Mutating a nanobody against the lipase EstA

The target was the Sphingobacterium triacylglycerol esterase/lipase EstA: MLKYPLILIHGTGAKDNTLFWGRIPKLLKELGINVFYGYTDAWGSIEDNAKLLQLRIEDIIHNTGAEKINLIAHSKGGIDARFLISTLQYGQKIASLTTISTPHHGTLIADYFLNNRTFQSSLAKRILPVLVKIFGDNNPNIYNVINELSINYMESFNQNNLNDPLVYYNSYASAMASKKDDFLYSWAYQYLIKNAGENDGLVPVKSAVWGDKFQLFTDSSRGISHGEITDIKRRKIGAFDIPEIYRKITHDLSKNGF

The starting nanobody, numbered sequentially along its chain, was: QVQLQESGGGLVQAGGSLRLSCAASGYSVSNLIVGWYRQAPGKEREFVAAIYTDGSTSYADSVKGRFTISRDNAKNTVYLQMNSLKPEDTAVYYCAARDVKRPGSSYWGQGTQVTVSS

All structures and binding outcomes here came from computation, and none was measured experimentally.

1. P103A was predicted to be severely damaging. The binder's Pro103, in CDR3, had packed against target Tyr168, Asn256 and Phe258, whereas the alanine mutant had no reliable docked pose. Alanine probably gave up both the ring's fit against the aromatics and its stiffening of the loop.

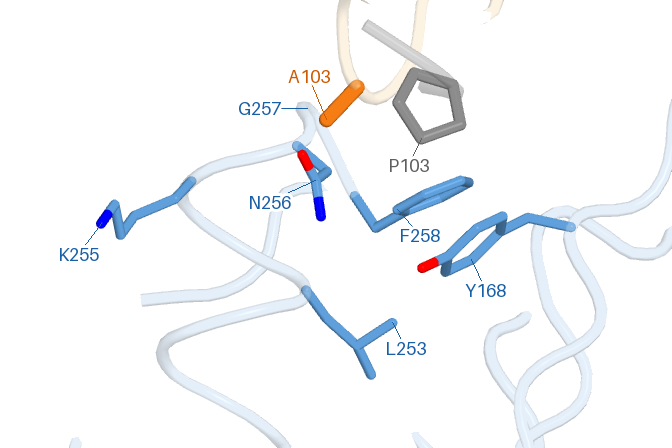
P103A overlaid on the earlier pose near target Tyr168, Asn256 and Phe258, with the old side chain gray, the new one orange and target residues blue. Only one of the repeated predictions is pictured each time, with dashes for its possible hydrogen bonds; the discussion ignores those that don't recur across predictions.

2. G104N scored below the current lead, still the starting design. Gly104 in CDR3 had formed a backbone-to-backbone hydrogen bond with target Asn256, but the mutant could not be placed with confidence. Asparagine may have been too bulky or polar for such a close approach.

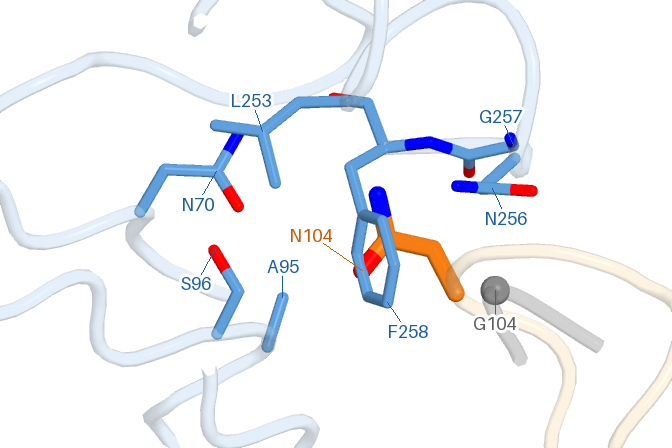
G104N superimposed on the earlier pose beside target Asn256, Gly257 and Phe258.

3. S106T was predicted to be advantageous and became the current lead. This CDR3 position only grazed target Lys68 and Leu166 with either side chain, while the binder's Arg102 gained a hydrogen bond to the backbone of target Lys255. Threonine's branched side chain may have helped indirectly by adjusting the loop.

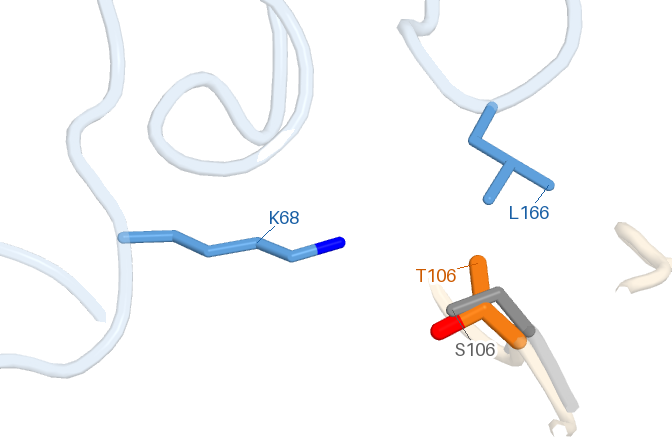
S106T with target Lys68 and Leu166.

4. S58D scored far below the current lead. Ser58 in CDR2 had just brushed target Leu162, and with aspartate no dependable pose emerged. Losing so light a contact would hardly explain this, so the likelier cost was placing a charge, which prefers water, beside a hydrophobic leucine.

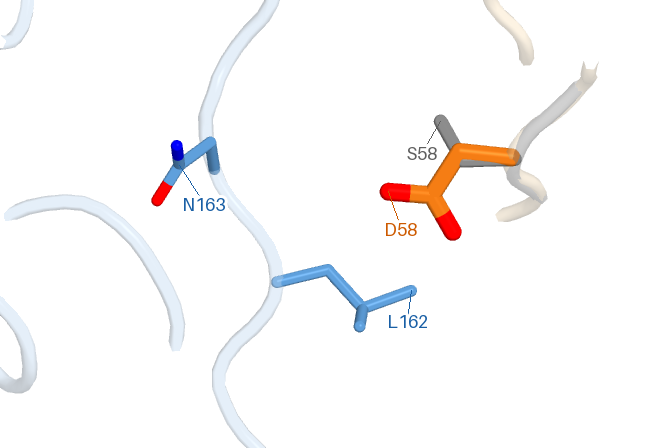
S58D overlaid on the earlier pose near target Leu162 and Asn163.

5. Y52W scored above the current lead and replaced it. Tyr52 in CDR2 had packed on target Pro165, and tryptophan kept that contact while also reaching target Asn163. Aromatic faces pair well with proline rings, and the larger indole presumably covered more of this loop.

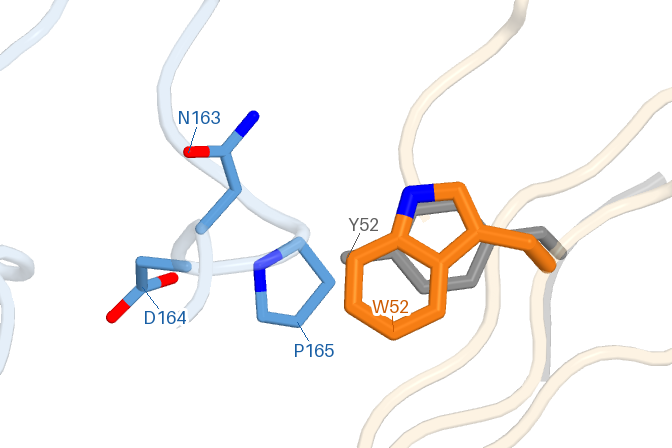
Y52W against target Asn163, Asp164 and Pro165.

6. A96F was predicted to be highly damaging. Ala96, at the base of CDR3, had sat against target Leu166, and the mutant's placement was uncertain. Although phenylalanine generally suits a leucine partner, there was probably no room for its ring.

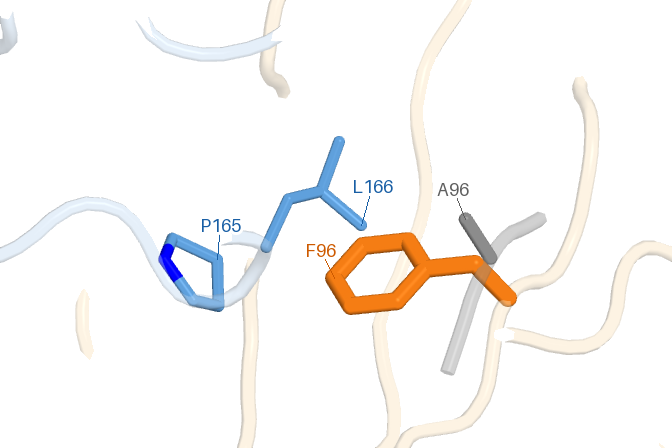
A96F beside target Pro165 and Leu166.

7. W52H, R102A and P103T together scored far below the current lead. The binder's Trp52 had packed on target Asn163 and Pro165, its Arg102 had skimmed target residues 255 to 257, and its Pro103 had rested on target Tyr168, Asn256 and Phe258. No convincing pose remained. Two packing sites changed at once, so this mutant could not single out a cause.

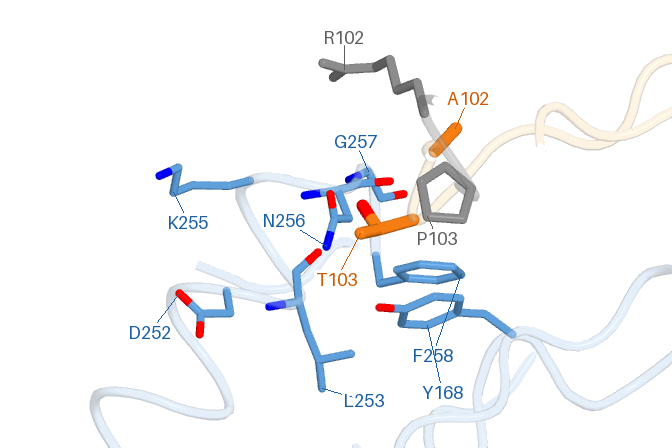
R102A and P103T laid onto the earlier pose near target Tyr168 and Lys255 to Phe258.

8. The combination of V34I, G104A and S105N was predicted to be advantageous, and all three were carried forward. Binder positions 34 (CDR1) and 105 (CDR3) had no stable target contact before or after. Ala104 preserved the backbone hydrogen bond with target Asn256 and added packing on target Gly257 and Phe258. A methyl group fitting where asparagine had not was a plausible explanation, but G104A was not tested alone.

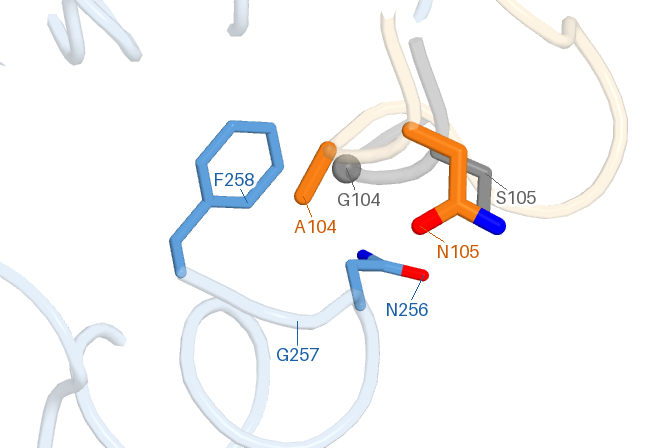
G104A and S105N near target Asn256, Gly257 and Phe258.

9. R98F scored well below the current lead. Arg98 in CDR3 had hydrogen-bonded to the backbone of target Pro165 and Val167 while packing along target Leu166, Val167 and Tyr168. The phenylalanine mutant lacked a trustworthy pose. Its ring offered hydrophobic surface but no donors for backbone carbonyls, which likely mattered.

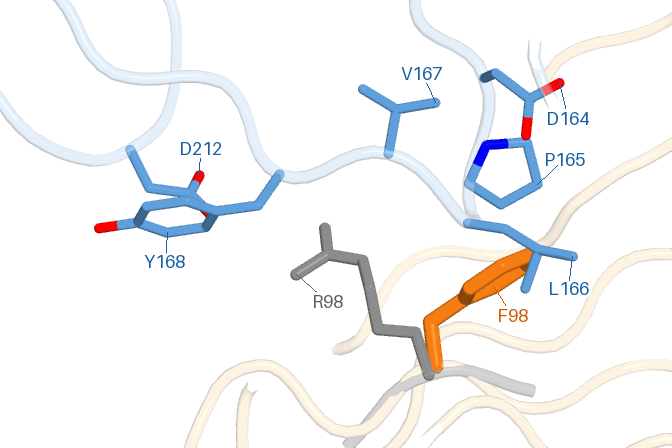
R98F superimposed on the earlier pose near target Asp164 to Tyr168 and Asp212.

10. For I33P, the predicted effect was strongly damaging. Ile33 in CDR1 had packed on target Pro165, which the new proline scarcely reached. The binder also lost Arg98's hydrogen bond to target Val167 and Trp108's packing on target Gln92. These wider losses suggested that proline disturbed the local backbone or shifted the binder.

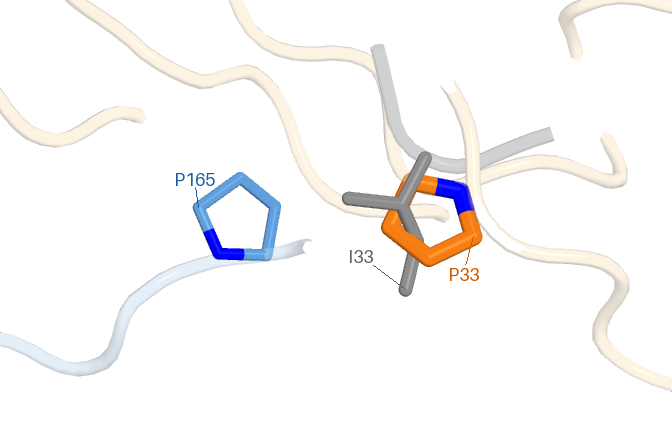
I33P next to target Pro165.

11. R102N was predicted to be tolerated, with no real gain, so the current lead stayed. Arg102 in CDR3 by now only grazed target Asn256, and asparagine made no persistent contact. The binder's Arg45 also lost its backbone hydrogen bond to target Gln92. Neither contact appeared essential.

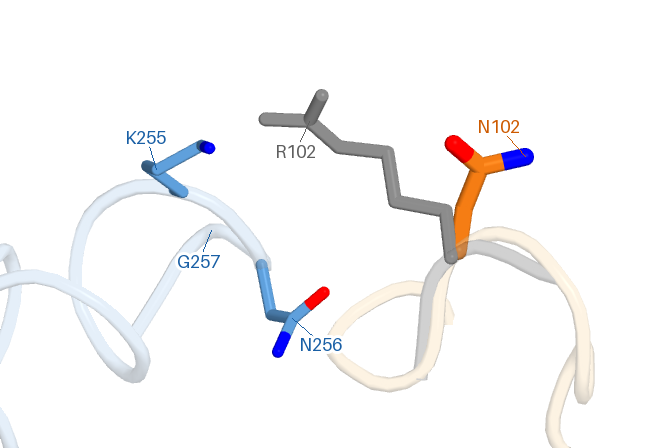
R102N near target Lys255, Asn256 and Gly257.

12. D54S scored about level with the current lead and was not kept. Neither side chain at this CDR2 position touched the target consistently, which probably made the charge unimportant. The bond between binder Arg45 and target Gln92 again disappeared at no evident cost.

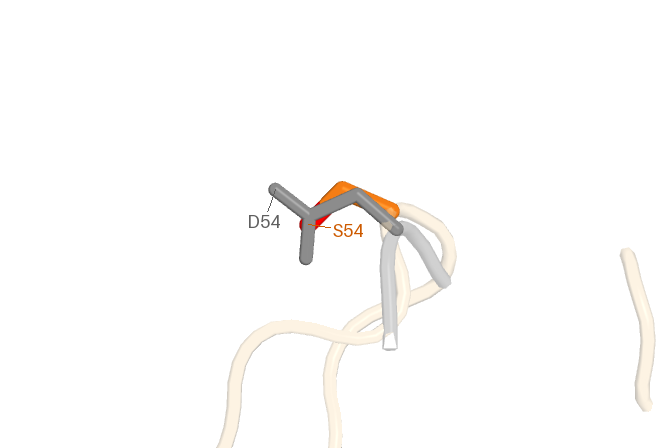
D54S, with no target residue close enough to be drawn.

13. P103T, now on its own, was predicted to be very damaging. Where the binder's proline had packed on target Tyr168, Asn256 and Phe258, threonine only brushed the last two. Packing of binder Arg98 on target Val167 and binder Trp108 on target Gln92 was also lost. As with alanine, the missing ring seemed responsible, and this mutation might have sufficed to explain mutant 7.

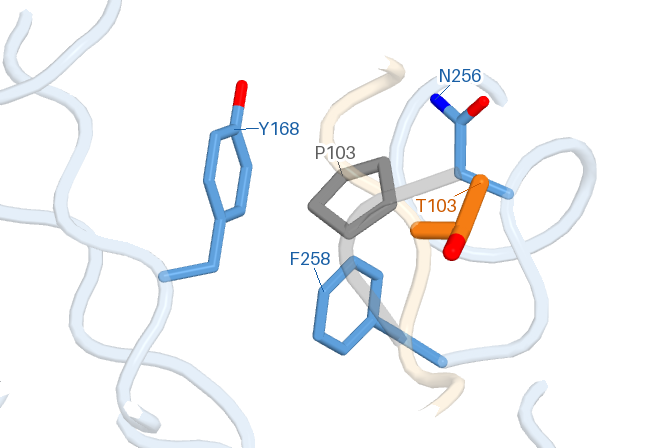
P103T with target Tyr168, Asn256 and Phe258.

14. S58A was predicted to be tolerated but no better, and was not adopted. In the current lead Ser58 packed on target Leu162, and alanine did the same. The hydroxyl thus seemed dispensable, and the contrast with aspartate pointed to a preference for small, uncharged residues.

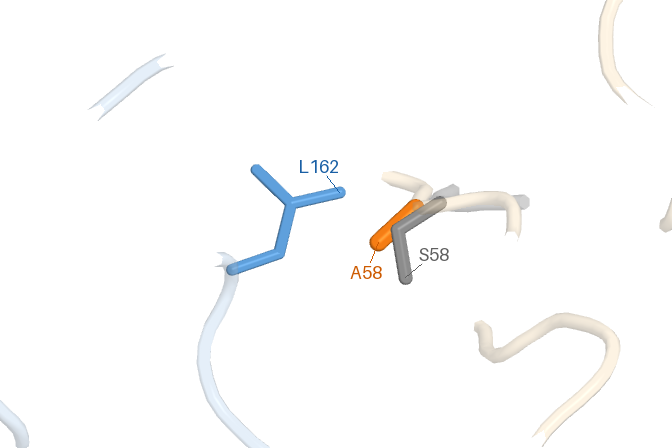
S58A against target Leu162.

15. A104P scored far below the current lead. The binder's Ala104 had combined a backbone hydrogen bond to target Asn256 with packing on target Gly257 and Phe258, while proline gave no credible pose. Proline has no backbone NH and restricts the chain's geometry, either of which could have broken that pairing.

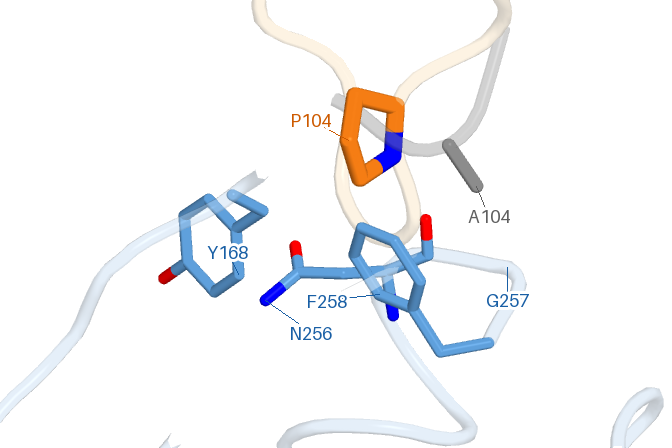
A104P overlaid on the earlier pose near target Tyr168 and Asn256 to Phe258.

16. R102L scored roughly the same as the current lead, which stayed in place. Leucine packed on target Asn256, which arginine had merely skimmed, but binder Trp108 lost its packing on target Gln92. With arginine, asparagine and leucine performing alike, binder position 102 looked permissive.

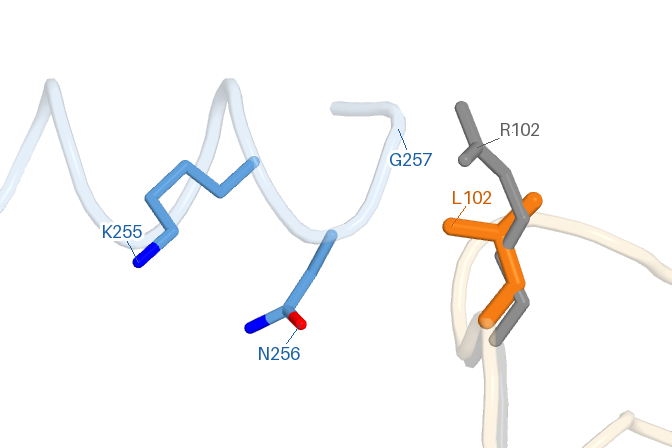
R102L beside target Lys255, Asn256 and Gly257.

17. R98V was predicted to be severely damaging. The binder's arginine had supplied hydrogen bonds to the backbone of target Pro165 and Val167, plus packing from Leu166 to Tyr168, and valine left the pose unresolved. Since both a large and a small hydrophobic replacement fared badly, arginine's combination of reach and polar tip was probably what counted.

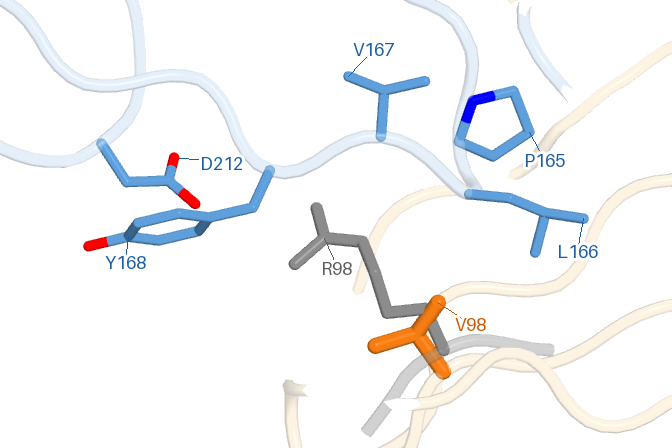
R98V laid onto the earlier pose near target Pro165 to Tyr168 and Asp212.

The best design overall was mutant 8, carrying V34I, Y52W, G104A, S105N and S106T. It scored far above the starting nanobody and had a confidently predicted interface.

Its sequence was: QVQLQESGGGLVQAGGSLRLSCAASGYSVSNLIIGWYRQAPGKEREFVAAIWTDGSTSYADSVKGRFTISRDNAKNTVYLQMNSLKPEDTAVYYCAARDVKRPANTYWGQGTQVTVSS

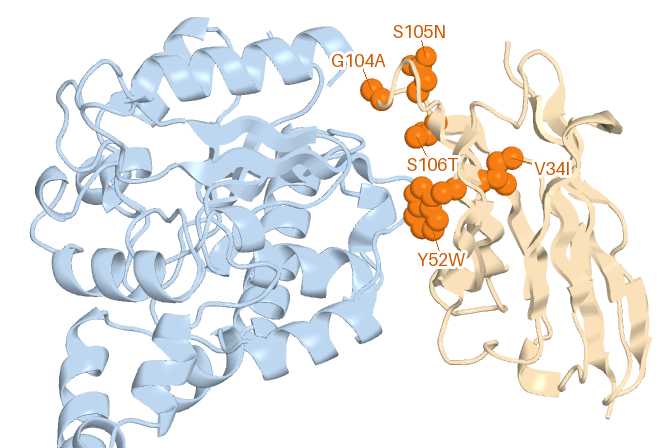
The final complex, with the target pale blue, the binder pale orange and the side chains that differ from the start as orange spheres.

The predictions favored a binder that enclosed target Pro165 and Leu166 with hydrophobic and aromatic side chains. Binder Ile33, Tyr37, Phe47, Ala50 and Trp52 surrounded the proline, while Tyr37, Ala96, Thr106 and Trp108 met the leucine. Binder Arg98 tied into the neighboring target backbone, and Tyr37 hydrogen-bonded to target Asp164. Tryptophan was preferred over tyrosine at binder position 52, and threonine over serine at 106. Framework residues also contacted target Gln89 and Gln92, but were never mutated.

At the target's C-terminus, the predictions favored binder Pro103 against Tyr168 and Phe258, followed by a small residue such as Ala104 whose backbone could pair with target Asn256. Binder position 58 did best small and uncharged, while 54 and 102 accepted the single substitutions tried. The changes to avoid in the binder were replacing Pro103, making position 98 hydrophobic, and introducing bulk at 96, aspartate at 58, proline at 33, or asparagine or proline at 104.